# Side-chain replacements in a minibinder against a VRR-NUC domain-containing protein

The starting design is a 79-residue, three-helix minibinder that lays its first and third helices against a VRR-NUC domain-containing protein.

Target sequence: MREAVVENKLRNATKQRGGIALKFTSPGLAGVPDRLIILPGEKYAFVEVKRPGGKTRPIQKIRHQQLRNLGCKVYILDHPDNITDILNEIQAV

Starting binder sequence: STPREKALIRMLIQILEDLIAFMQKRVRIARNPGDVPGYEEDSADVLALTPAQRARNIRILNRIIAKVQRRVARLRAQL

Predicted starting complex, target first:
Amino acid sequence: MREAVVENKLRNATKQRGGIALKFTSPGLAGVPDRLIILPGEKYAFVEVKRPGGKTRPIQKIRHQQLRNLGCKVYILDHPDNITDILNEIQAV
Amino acid sequence: STPREKALIRMLIQILEDLIAFMQKRVRIARNPGDVPGYEEDSADVLALTPAQRARNIRILNRIIAKVQRRVARLRAQL
């Protein structure tokens, strides 16, 4: 399964909940997650989308922890089956 | 704070400022979808939304921008 399929399913599920799914780029920093997911209630999270079997690189692990220290939610999505749980967690706060 | 702690704080500020700039760009595109050269693909996504959906997205983005700007101010105060 290609990463684009996983990303498209995430985008559609986000829109179904009335959310906004955006491609995110940080030009000065490596390892920043590539998606910003916004859900109703001003809730947002960073999501790193990977094809199934994709691995988190060391620089990504560092950036994910930095974002979490800022109070941001950060998720790795490597299979569409996890989309519902991730979106539920973002909205639960 | 130590020089190492200040370097970490500056890195965190950079991430948040990139997020602010990114969201501000999306607000500009949503307000004027065709007036942002070099971002035609992003403009196409916005043009698929109704005017009500665009306005809602702008309000949400601006609220999040304000929250993140306040966080940046707090971090800068620690430098």

Helix 1 covers a hydrophobic patch that includes target Phe24, Leu29, Leu36 and Phe46, while helix 3 meets target Ile20, Ile38, Glu42 and Tyr44. Residues belong to the binder unless marked as the target's. All structures and outcomes are computed, not measured experimentally. Each candidate is built on and compared with the baseline, the best design so far.

## 1. p.Phe22Leu

The replacement p.Phe22Leu is predicted to boost binding greatly and becomes the baseline. This helix 1 leucine keeps the phenylalanine's contacts with target Leu22, Lys23, Phe24 and Leu36, while Glu41 gains salt bridges to target Arg11 and Arg35. The smaller side chain may let helix 2 settle against the target.

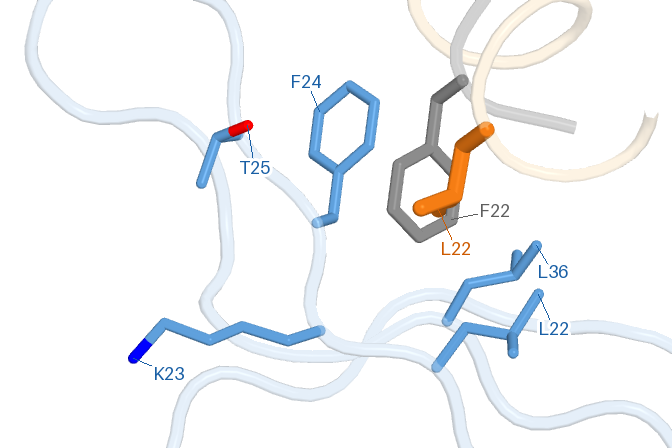
Close-up of p.Phe22Leu (old side chain gray, new orange) with target Leu22, Lys23, Phe24 and Leu36 (blue). These views use one predicted model apiece and draw its polar contacts as dashes; the description keeps to bonds found in a majority of the models.

## 2. p.Leu19Phe, p.Asp42Leu, p.Arg56Glu, p.Leu75Phe

Together, p.Leu19Phe, p.Asp42Leu, p.Arg56Glu and p.Leu75Phe are expected to hurt considerably. Phe19 adds contacts with target Phe24 and Tyr44, and Leu42 meets target Leu22. However, Phe75 only grazes target Leu70, and binder Leu22 loses target Lys23 and Leu36. Crowding by Phe19 is plausible, though no replacement is isolated.

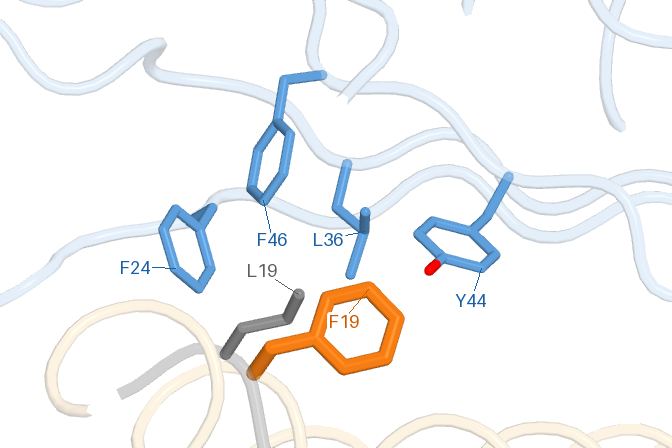
The p.Leu19Phe site with target Phe24, Leu36, Tyr44 and Phe46.

## 3. p.Asn57Phe

The p.Asn57Phe candidate underperforms markedly in silico. Either side chain on helix 3 rests against target Ile20, but binder Leu22 loses target Lys23 and Leu36, and Asp45 no longer packs against target Lys15. The bulky ring may disturb how the binder sits.

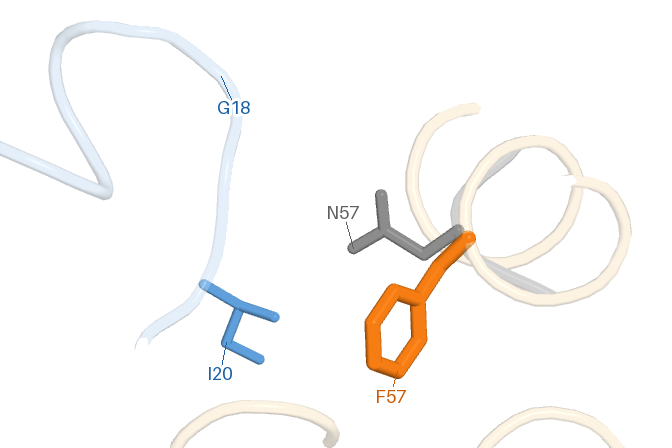
The p.Asn57Phe site with target Gly18 and Ile20.

## 4. p.Asp18Ser, p.Leu19Trp, p.Asp45Ala, p.Lys67His

Combining p.Asp18Ser, p.Leu19Trp, p.Asp45Ala and p.Lys67His is predicted to destabilize the complex severely. Trp19 reaches more of the hydrophobic patch, but the binder shifts. Ser18 lacks the hydrogen bond to target Ser26, Ala45 the salt bridges to target Arg11 and Lys15, and His67 the bridge to target Glu42. Added bulk, lost polar links or both could be responsible.

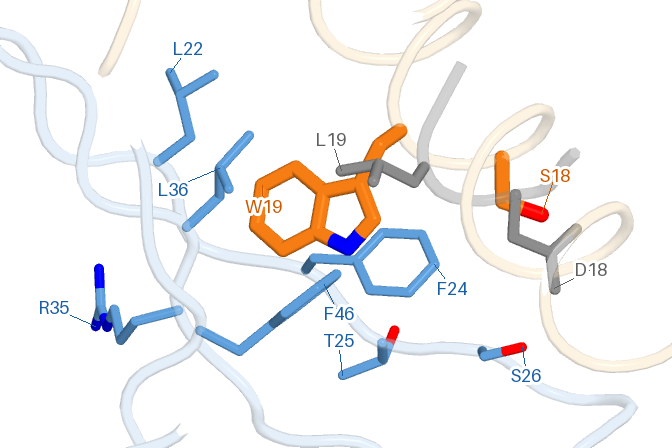
The p.Leu19Trp and p.Asp18Ser sites with target Phe24, Ser26, Leu36 and Phe46.

## 5. p.Arg26Leu, p.Asn57Gly, p.Val68His, p.Arg71Leu

With p.Arg26Leu, p.Asn57Gly, p.Val68His and p.Arg71Leu, the design is expected to be a much weaker binder. Leu26 picks up target Ile20 as Gly57 releases it, and His68 hydrogen-bonds to target Tyr44, while Met23 loses target Leu36. Glycine may loosen helix 3, but its effect cannot be separated from the others.

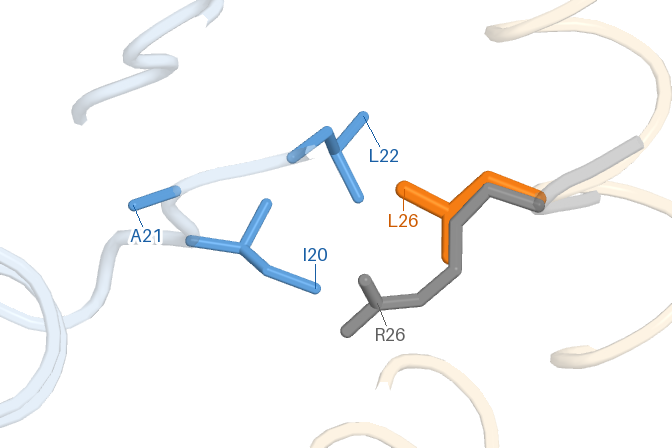
The p.Arg26Leu site with target Ile20, Ala21 and Leu22.

## 6. p.Ile64Leu

Predicted binding is essentially unchanged by p.Ile64Leu, which is not kept. Both isomers lie against target Ile38, Glu42 and Tyr44, suggesting that this helix 3 site tolerates either branching pattern.

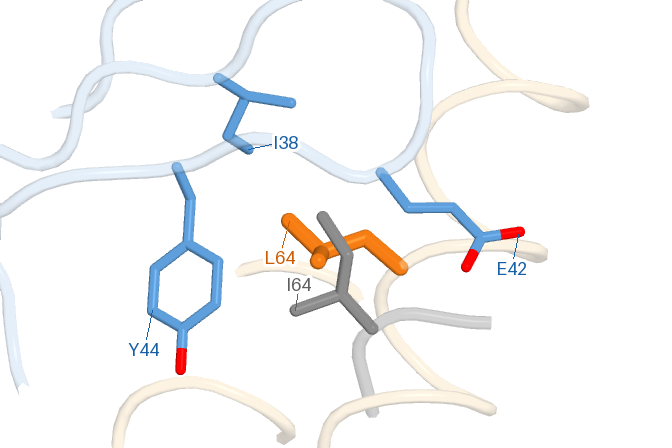
The p.Ile64Leu site with target Ile38, Glu42 and Tyr44.

## 7. p.Lys67Arg

The p.Lys67Arg candidate roughly matches the baseline in silico and is set aside. Arginine preserves the salt bridge from helix 3 to target Glu42. Its extra hydrogen bond to that residue's backbone brings no evident benefit.

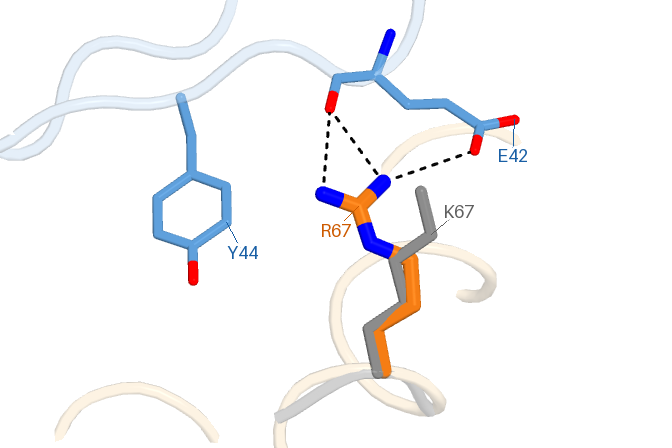
The p.Lys67Arg site with target Glu42 and Tyr44.

## 8. p.Leu22Val, p.Glu41Asp, p.Asp42Met, p.Asp45Glu

The set p.Leu22Val, p.Glu41Asp, p.Asp42Met and p.Asp45Glu is expected neither to help nor to hurt, so the baseline stands. The shorter Val22 only brushes the target, and Asp41 disengages, though Glu45 still pairs with target Arg11. New contacts from Ile15 to target Val32 and Phe46 may offset these losses.

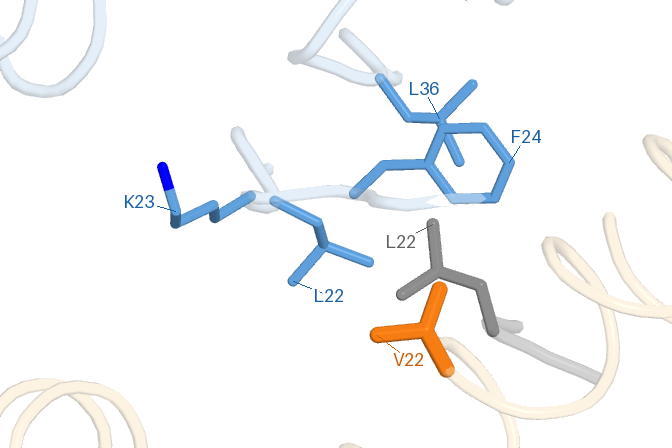
The p.Leu22Val site with target Leu22, Lys23, Phe24 and Leu36.

## 9. p.Leu19Ile

Introducing p.Leu19Ile makes little difference to predicted stability, and leucine stays. Isoleucine retains target Phe46 and trades target Leu36 for target Phe24, apparently an even exchange within the patch under helix 1.

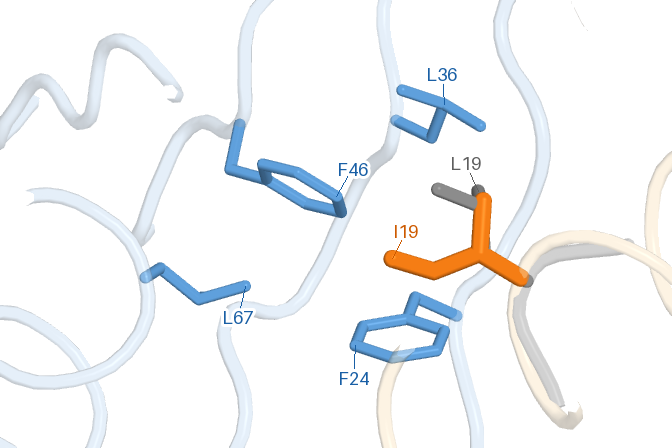
The p.Leu19Ile site with target Phe24, Leu36 and Phe46.

## 10. p.Ile15Val

The replacement p.Ile15Val is predicted to stabilize the complex and joins p.Phe22Leu in the baseline. Isoleucine touches target Leu29, whereas valine nestles among target Phe24, Phe46 and Leu67. Met11 also gains target Arg63 and Leu67. Removing one carbon may seat this stretch of helix 1 more snugly.

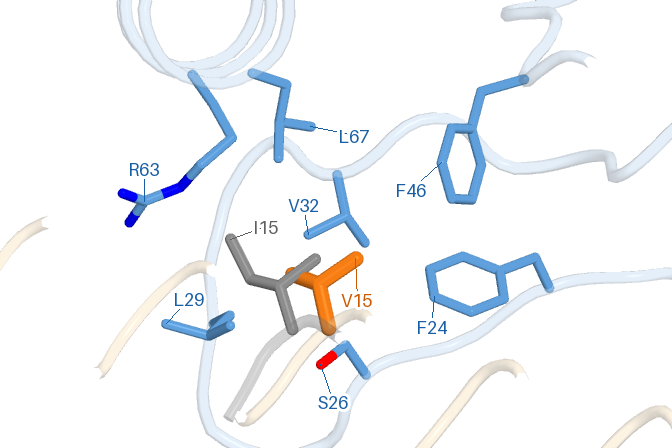
The p.Ile15Val site with target Phe24, Leu29, Phe46 and Leu67.

## 11. p.Ala30Asp

Binding is predicted to diminish with p.Ala30Asp. Neither residue engages the target, yet farther along helix 1, Val15 loses target Phe46 and Met11 loses target Leu67. Direct contacts offer no explanation, although aspartate's lower helix propensity might contribute.

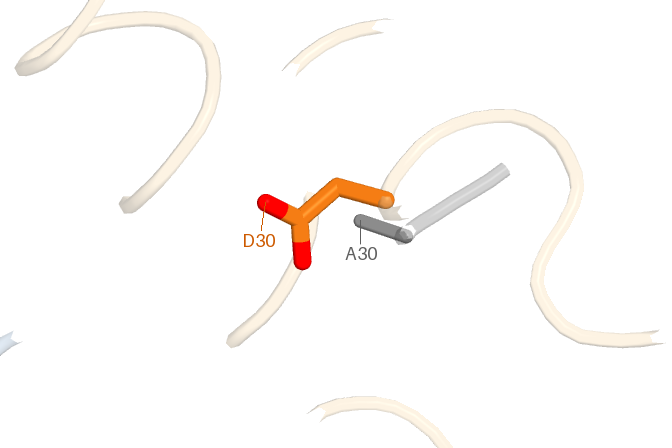
The p.Ala30Asp site, with no target residue near enough to draw.

## 12. p.Asp42Met

On its own, p.Asp42Met is computed to be about neutral and is not retained. Methionine on helix 2 makes fuller contact with target Leu22 than aspartate does. Losses elsewhere, including the salt bridge from binder Arg63 to target Glu42, may cancel that gain.

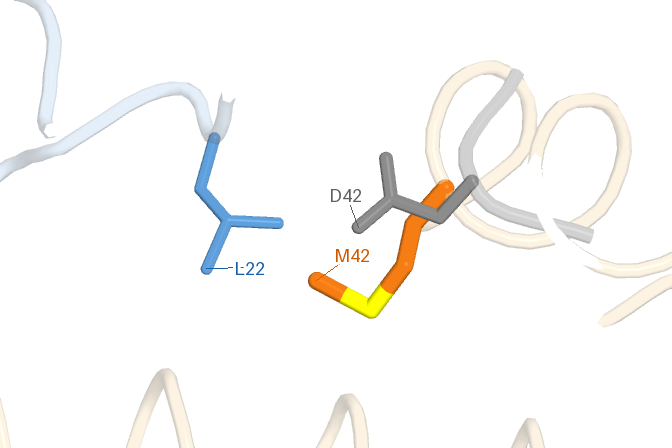
The p.Asp42Met site with target Leu22.

## 13. p.Leu19Ala, p.Asp35Tyr, p.Glu41Gln, p.Ile64Leu

The candidate carrying p.Leu19Ala, p.Asp35Tyr, p.Glu41Gln and p.Ile64Leu outperforms the baseline in silico, and all four are carried forward. Gln41 exchanges a salt bridge with target Arg11 for a hydrogen bond and removes a negative charge near target Glu7, possibly easing repulsion. Ala19 only skims the hydrophobic patch, loop residue 35 remains off the interface, and Leu64 keeps the isoleucine's partners. No single replacement can be credited, although p.Ile64Leu alone is neutral in candidate 6.

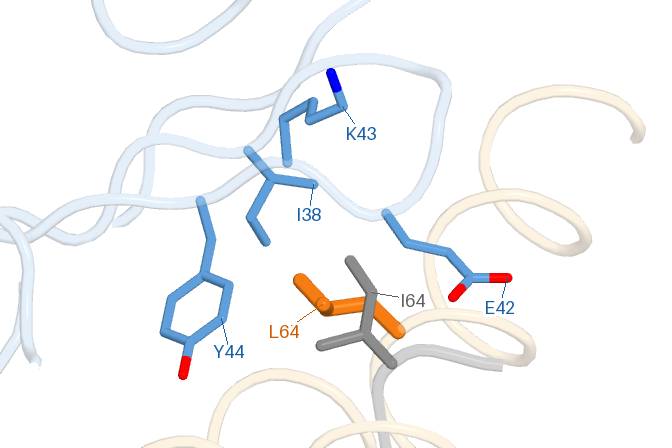
The p.Ile64Leu site with target Ile38, Glu42, Lys43 and Tyr44.

## 14. p.Arg70Tyr

No appreciable effect is predicted for p.Arg70Tyr, so arginine remains. Neither side chain at this helix 3 position makes lasting contact with the target, which probably explains the tolerance.

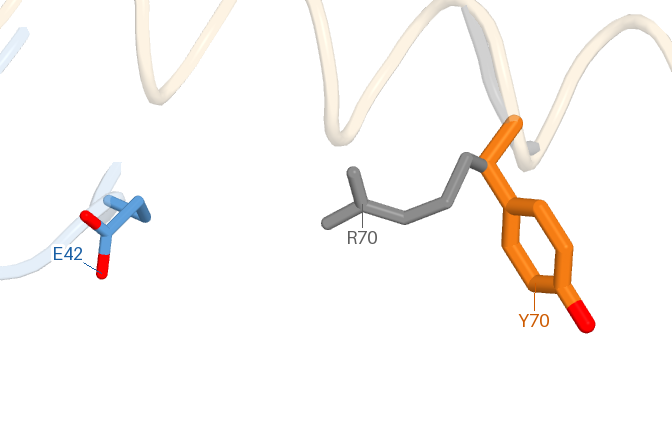
The p.Arg70Tyr site with target Glu42.

## 15. p.Asp18Asn

With p.Asp18Asn, the design is expected to bind about as well as the baseline, which stands. Asparagine on helix 1 keeps the contact with target Phe24 and the hydrogen bond to target Ser26, suggesting that the charge is dispensable.

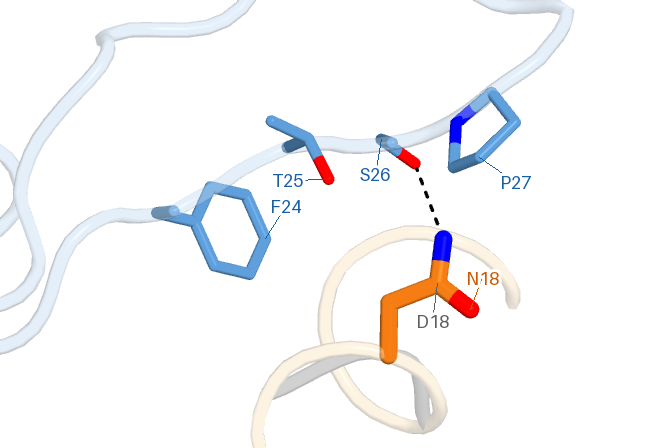
The p.Asp18Asn site with target Phe24, Thr25, Ser26 and Pro27.

## 16. p.Asp42Glu

The p.Asp42Glu candidate performs on a par with the baseline in silico and is not adopted. The longer acid on helix 2 only grazes target Leu22 and Lys23, forming no salt bridge.

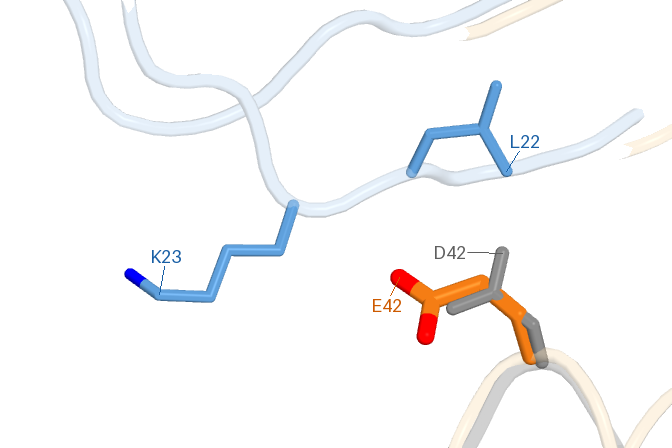
The p.Asp42Glu site with target Leu22 and Lys23.

## The best design and what the target favors

Candidate 13 is the best overall, carrying p.Ile15Val, p.Leu19Ala, p.Phe22Leu, p.Asp35Tyr, p.Glu41Gln and p.Ile64Leu. It is expected to be a far stronger binder than the starting design, and its interface is modelled with confidence.

Final binder sequence: STPREKALIRMLIQVLEDAIALMQKRVRIARNPGYVPGYEQDSADVLALTPAQRARNIRILNRLIAKVQRRVARLRAQL

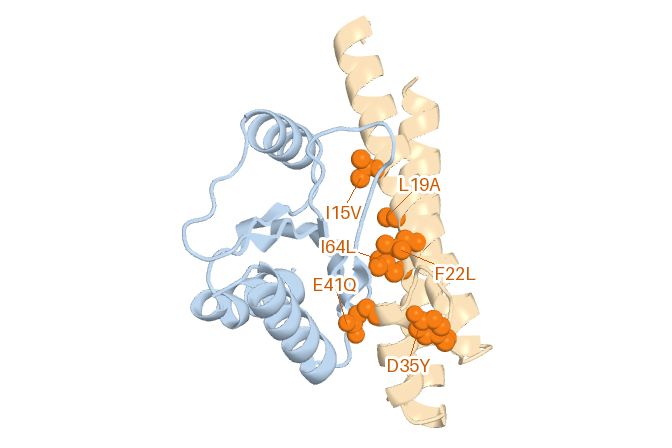
The final complex, with the target pale blue, the binder pale orange and side chains that differ from the start as orange spheres.

The predictions favor modest aliphatic side chains where helix 1 crosses the hydrophobic patch around target Phe24. The clearest preferences are leucine over phenylalanine at binder position 22 and valine over isoleucine at 15. Position 19 accepts leucine, isoleucine or, in combination, alanine. On helix 3, either leucine or isoleucine at 64 suits target Ile38 and Tyr44.

Around this core, the favored designs keep polar partners: aspartate or asparagine at 18 for target Ser26, glutamine or glutamate at 41 for target Arg11, an acid at 45 for target Arg11 and Lys15, and a base at 67 for target Glu42. Positions 42 and 70 appear tolerant. The predictions disfavor phenylalanine at 22 or 57 and aspartate at 30. Aromatic residues at 19 also look unfavorable, though they appear only alongside other replacements.